# Nanobody substitutions against a Streptomyces thioredoxin family protein

The target is a thioredoxin family protein from Streptomyces.

Target sequence: MKYASAVIEVNSVEQFSELLDTEPRLIVMFTATWCGPCRAIKPEFDRQSMEHGTVTFASVDIDRTPELARQFRIRQVPTFFAIVDGEQHDNFSGANWQRLDDMVHYLASH

Starting nanobody, numbered sequentially along the chain: DVQLVESGGGLVQPGGSLRLSCAASESLFGLLTRAWYRQGPGEQRELVAVIDALDKTTYADSVKGRFTISRDNAKNMVYLLMSNLRPEDTAVYYCNRINKGPWGQGTQVTVSS

A model of the two together, with the target as the first chain:
């Protein structure tokens, strides 16, 4: 059974740049299809996207869009970034449910 | 927290050239769309040139072929090279992200014989 999700799957640098230009509060999950921990935390990322409509949730597959992975210097997956008005505010790596929740609430309240 | 500082304006004769510069402080500079705007006396601010994250450029019809937008991601700089300047190019020039505020002081360009 698939969970409902508002996560935007980013497939190009151009698409990501448009999100940066238009979305004031953005959380980005860098992921890969071969990544077990990514699959484990993805349902929570999806669930949070439905609960926090003032925050834009985006997913970037590092193999489909390697230029973005390179620009963010991604060295492991999953990696999450909090972006406010086009500026990086925080990041963390690993399937850490508490850190994800903290990051989402930070974005939703600021 | 974004700082945008325009410079390079001045008084120039018709047919002359100027290069405007904009220093920006964003951490994601290379992924953000950049633009130059201008506002002439008694006029609304208008979009002049745009450069996107893939370095694709677009220009207002009134400046196409005469103005060139560029950027240097290593230095976080945006440029506007203005050639064959005309009196109607007289304006305060501003750099910014697309449809964003706040605006800087801008840099005055005056084209007069």

All structures and binding outcomes here are computed predictions, and none has been tested by experiment.

## CDR1 and CDR2 at the target's strand and helix

The first step makes E26K in the binder's CDR1, where the glutamate rests against target strand residue E87. Predicted affinity is lower, and the starting design remains the incumbent. The variant has no reliable pose, and the contacts do not explain why a charge that should complement E87 fares poorly.

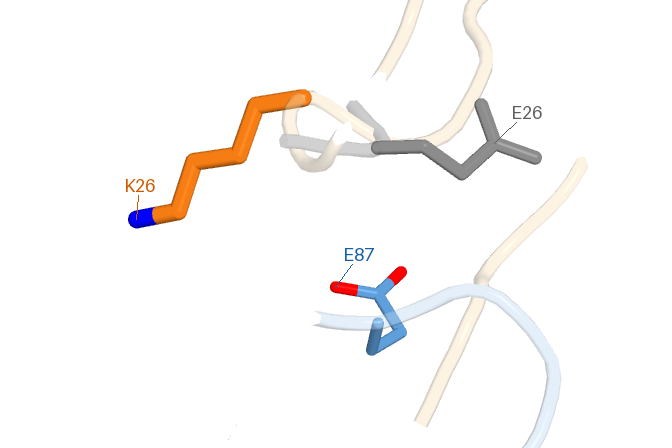
E26K beside target E87, with the old side chain in gray, the new one in orange and target residues in blue. These views use one predicted model apiece and draw its polar contacts as dashes; the description keeps to bonds found in a majority of the models.

Next door, S27I replaces a serine that hydrogen-bonds to target E87 through both backbone and side chain. The substitution is predicted to weaken binding and is dropped. The model cannot place the variant with confidence, possibly because isoleucine has no side-chain donor to offer E87.

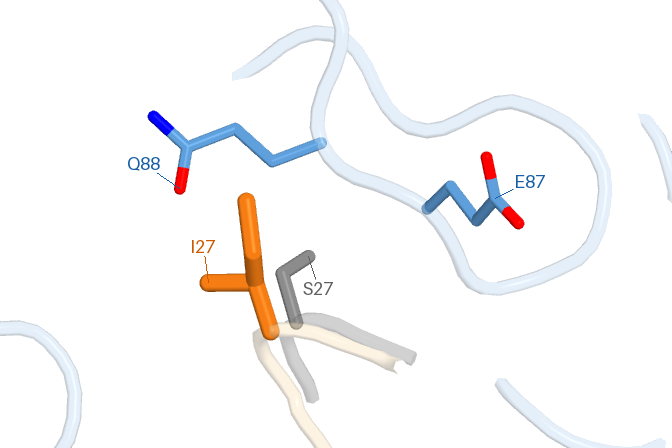
S27I with target E87 and Q88.

In CDR2, A53Y alters an alanine that grazes target helix residues V13 and S17. This variant is less likely to bind, by the model, and is set aside. Its pose is uncertain; a tyrosine ring may be too bulky so near the helix.

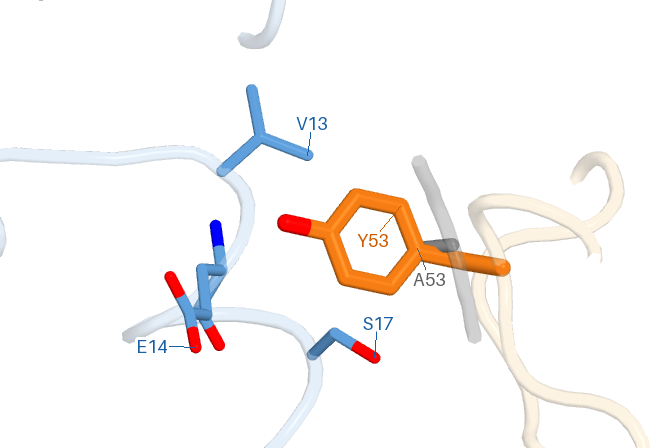
A53Y with target V13, E14 and S17.

T33P changes a CDR1 threonine whose backbone and side chain both hydrogen-bond to target D21, on the same helix. Predicted affinity is much lower, so the incumbent stands. No dependable pose emerges. Proline has neither an amide hydrogen nor a hydroxyl, which probably costs both bonds.

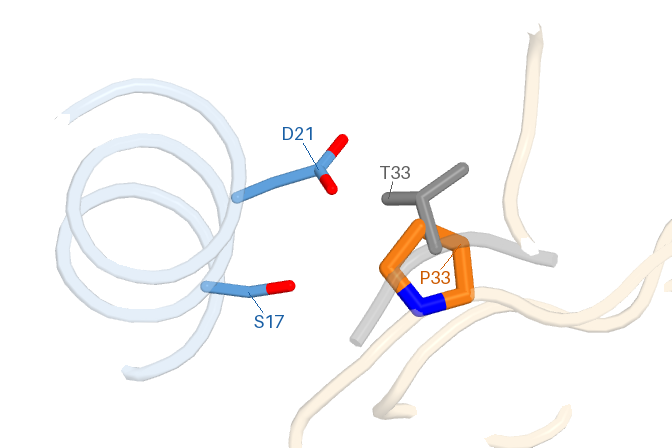
T33P with target S17 and D21.

The next step pairs K56R in CDR2 with G101T in CDR3. The lysine only brushes target E14, and the glycine has no lasting contact. Together they are predicted to boost binding, and both enter the incumbent. R56 forms a salt bridge with E14, while T101 stays off the target and binder E26 now lies near the like charge of target E87. The salt bridge is the likelier source of the gain, though the substitutions are not tested separately.

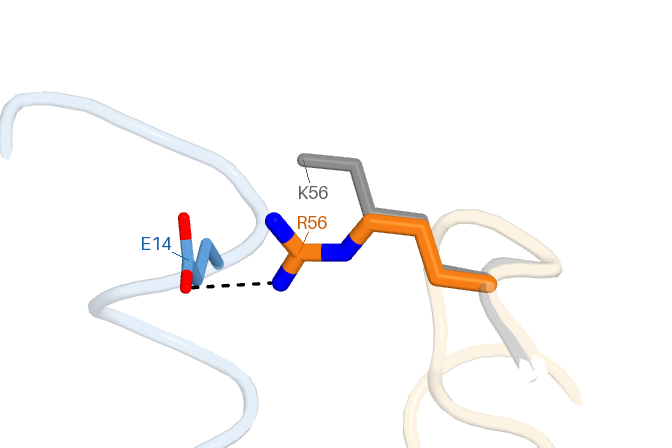
K56R with target E14.

S27N and G30A follow, both in CDR1. In the incumbent, S27 bonds to target E87 and to the backbone of Q88, while G30 makes no steady contact. The pair is predicted to be beneficial and is carried forward. N27 keeps those hydrogen bonds and also packs against Q88, and A30 lightly touches target Q71. The added packing may help, as may a stiffer loop without glycine.

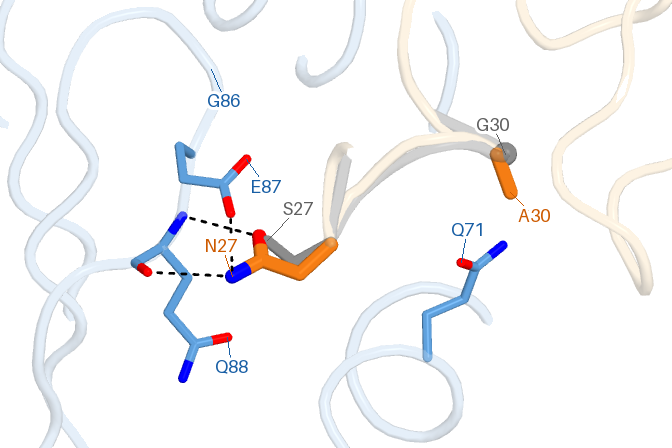
S27N and G30A with target Q71, G86, E87 and Q88.

## The hydrophobic patch and its polar neighbors

L28F comes with A30E. Binder L28 packs against target L20, F72, I83 and Q88, and A30 sits at the edge of target Q71. Predicted affinity falls below the incumbent's, and neither is kept. F28 reaches additionally to target G86 and E87, and E30 still only skims Q71, but binder N27 loses its backbone bond to E87. The larger ring may nudge the loop off the strand, although the new charge could also contribute.

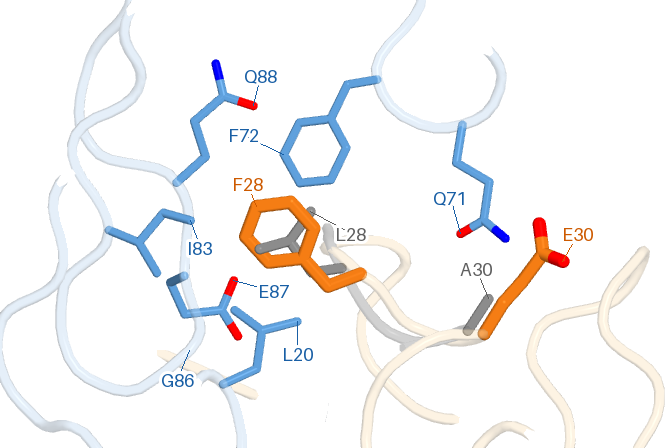
L28F and A30E with target L20, Q71, F72, I83 and E87.

The following step combines L31W and T33N. Binder L31 lies against target helix residues F16, L20, L68, Q71 and F72, with a backbone bond to S17, and T33 holds target D21. The combination is predicted to weaken binding sharply and is discarded. W31 extends to target V13 but loses the S17 bond, N33 keeps only a side-chain bond to D21, and N27 loses all its bonds to the strand. New contacts from binder Q3, S25 and L28 to target D85, E87 and G86, respectively, suggest a shifted fit that does not compensate.

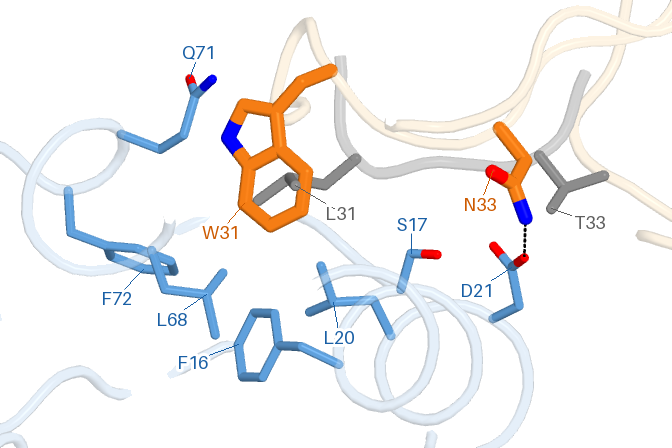
L31W and T33N with target F16, S17, L20, D21, L68 and F72.

L31E and R97G change that same leucine and a CDR3 arginine that hydrogen-bonds to the backbones of target L20 and D85. By the model, this variant is far less likely to bind, and the incumbent is retained. There is no trustworthy pose. Burying a carboxylate among hydrophobic residues or removing the arginine's bonds could each account for it.

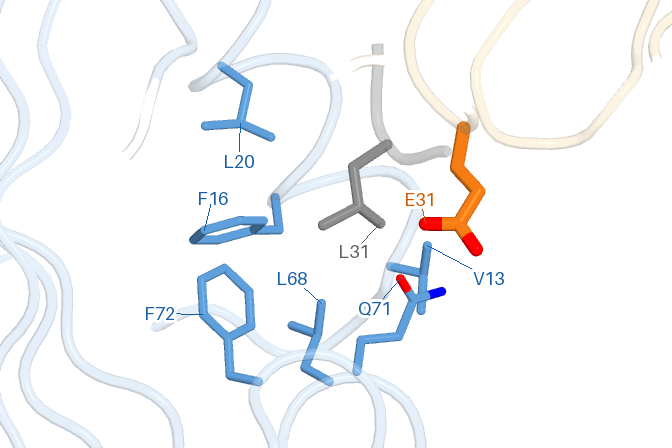
L31E, laid onto the earlier design's pose, with target F16, L20, L68 and F72.

L31F is tried with L54S, which replaces a CDR2 leucine packed against target E14. Predicted affinity drops steeply, and both are rejected. S54 hydrogen-bonds to E14, but F31 lacks the leucine's contacts with target L68 and S17. As with W31, binder N27 loses its strand bonds while Q3 and S25 make new ones around target D85 and E87. The repeated pattern suggests that a ring at position 31 displaces CDR1, though neither ring is tested alone.

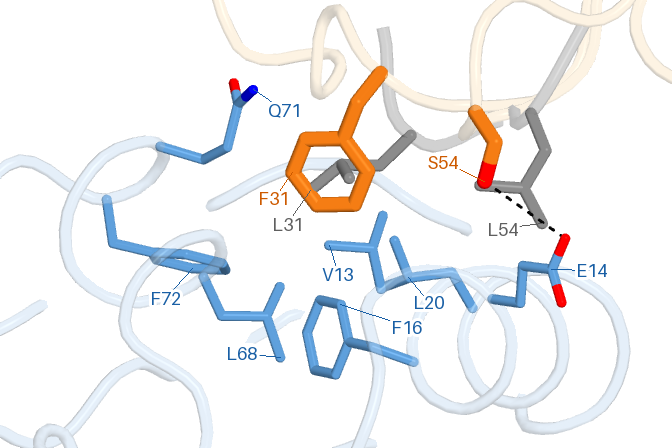
L31F and L54S with target E14, F16, L20, L68 and F72.

L28H and R56L replace the binder leucine lying on target L20, F72 and I83 and the arginine paired with target E14. The step is predicted to be strongly deleterious and is not adopted. The model finds no convincing placement. Histidine is probably too polar for the patch, and leucine cannot form the salt bridge.

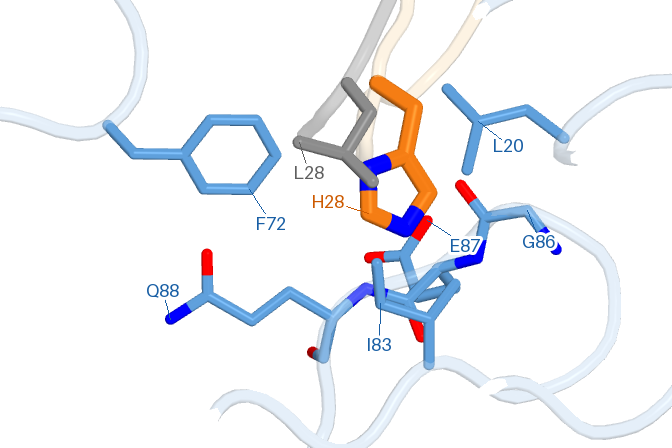
L28H, laid onto the earlier design's pose, with target L20, F72 and I83.

L28F returns alongside T33Y, changing the same leucine and the threonine bonded to target D21. Predicted binding is greatly diminished, leaving the incumbent in place. The pose is unresolved. Since F28 gave a defined pose when paired with E30, suspicion falls on the tyrosine, which may be too long to bond with D21 as threonine does.

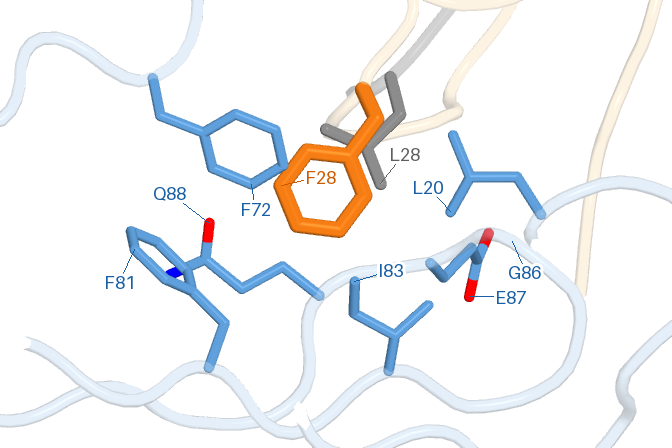
L28F with target L20, F72, I83 and E87.

T33H and R97S alter the binder's links to target D21 and to the backbones of target L20 and D85. This design is much less likely to bind, by the model, and is dropped. It cannot be positioned reliably. Histidine may fit poorly beside D21, and serine is probably too short to reach the arginine's partners.

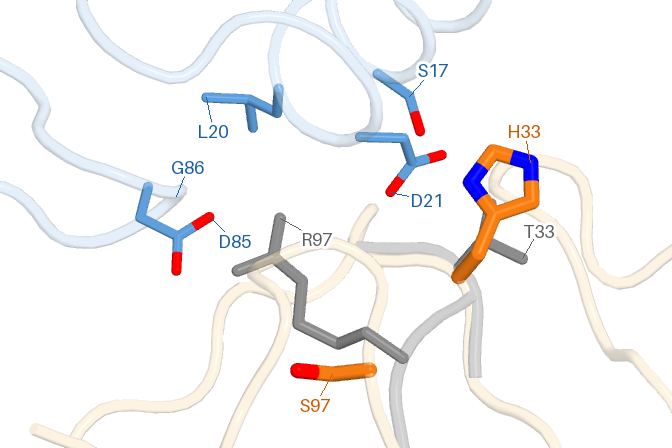
T33H and R97S, laid onto the earlier design's pose, with target L20, D21 and D85.

## CDR1 flanks and the target's D85–Q88 segment

R34K exchanges a CDR1 arginine that has no persistent contact with the target. Predicted affinity is higher, and the variant becomes the incumbent. K34 also stays clear of the target, so its contacts do not explain the gain; an indirect effect on the loops is possible.

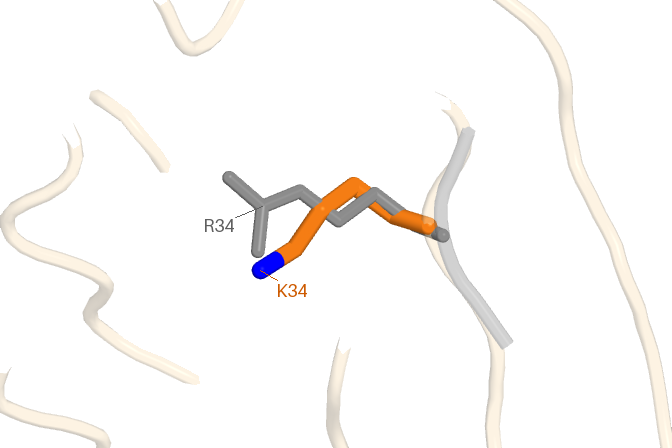
R34K, with no target residue close enough to be drawn.

E26Q is paired with L28F. Binder E26 now just grazes target E87, and L28 still lies on target L20, F72, I83 and Q88. The pair is predicted to weaken binding markedly and is not retained. Q26 remains marginal, F28 again spreads onto target G86 and E87, and binder N27 loses its side-chain bond to E87. Both defined poses with F28 thus lack one of N27's bonds, which points to crowding by the ring without isolating it.

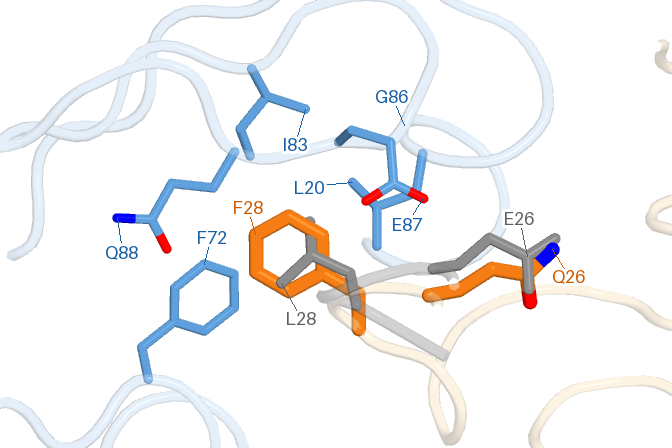
E26Q and L28F with target L20, F72, I83, G86 and E87.

A53T and R97I come next. Binder A53 lightly contacts target S17, while R97 now adds a salt bridge with target loop residue D85 to its two backbone partners. Predicted affinity is far lower, and the incumbent holds. No confident arrangement is found. Isoleucine can make none of the arginine's polar interactions, a plausible cause, although threonine may also crowd the helix.

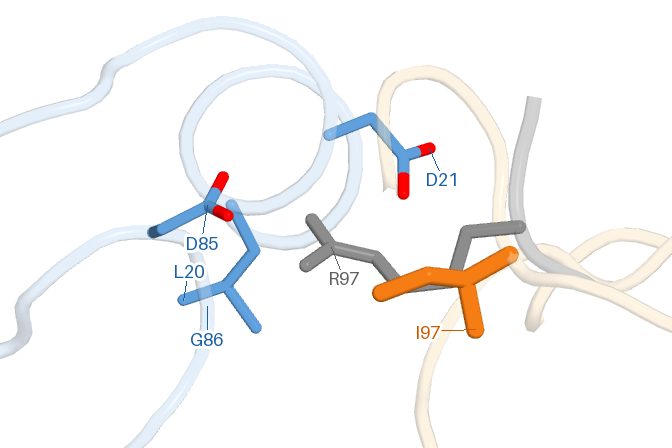
R97I, laid onto the earlier design's pose, with target L20, D21, D85 and G86.

N27R replaces the asparagine that packs against and hydrogen-bonds to target E87 and Q88. The substitution is predicted to be highly deleterious and is discarded. R27 makes only glancing contact with either residue and no salt bridge. Given the results with serine, asparagine and isoleucine, this position appears to need a short polar side chain more than a complementary charge.

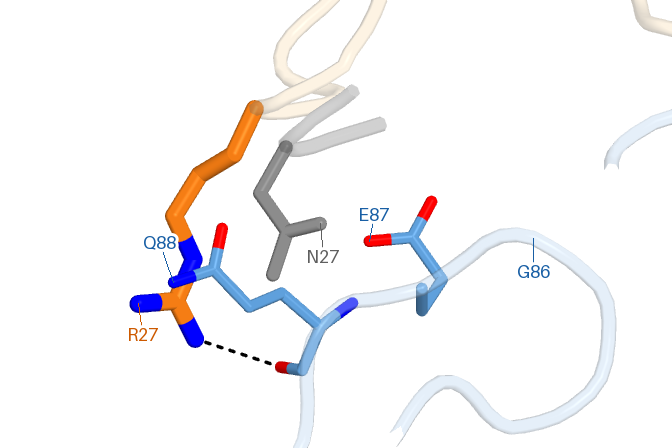
N27R with target G86, E87 and Q88.

## The resulting interface

The best design carries S27N, G30A, R34K, K56R and G101T. Its modelled interface is confident, and its predicted binding is far better than that of the start.

Best design: DVQLVESGGGLVQPGGSLRLSCAASENLFALLTKAWYRQGPGEQRELVAVIDALDRTTYADSVKGRFTISRDNAKNMVYLLMSNLRPEDTAVYYCNRINKTPWGQGTQVTVSS

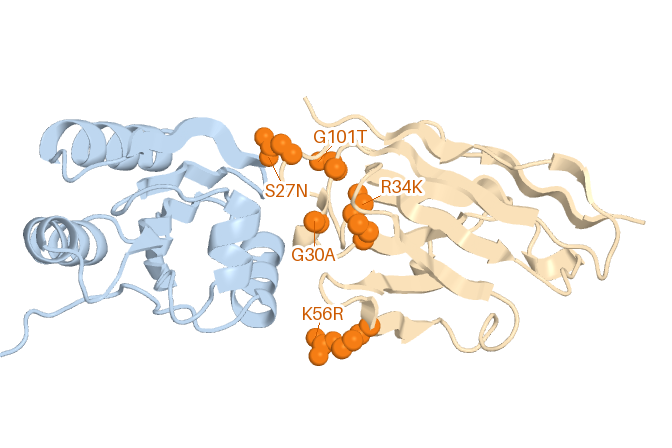
The whole final complex, with the target in pale blue, the binder in pale orange and side chains that differ from the start as orange spheres.

The predictions favor aliphatic side chains on the target's hydrophobic patch: binder L28 against L20, F72 and I83, and binder L31 against F16, L20, L68 and F72, with binder L32 also covering target L20. Every variant with a ring or a charge at 28 or 31 fares worse, although each carries a second substitution.

Around that patch, the model prefers compact hydrogen-bonding residues: asparagine or serine at binder position 27 for target E87 and Q88, and threonine at 33 for target D21. Basic residues meet the outlying acids, with binder R56 at target E14 and binder R97 and K100 at target D85. Lysine is preferred to arginine at binder position 34, for reasons the contacts leave open.

The predictions argue against proline or bulky rings at 33, tyrosine at 53 and isoleucine at 27, and, less directly, against giving up R97. Positive charge is not favored everywhere on this acidic surface: near target E87, both lysine at 26 and arginine at 27 lower predicted affinity.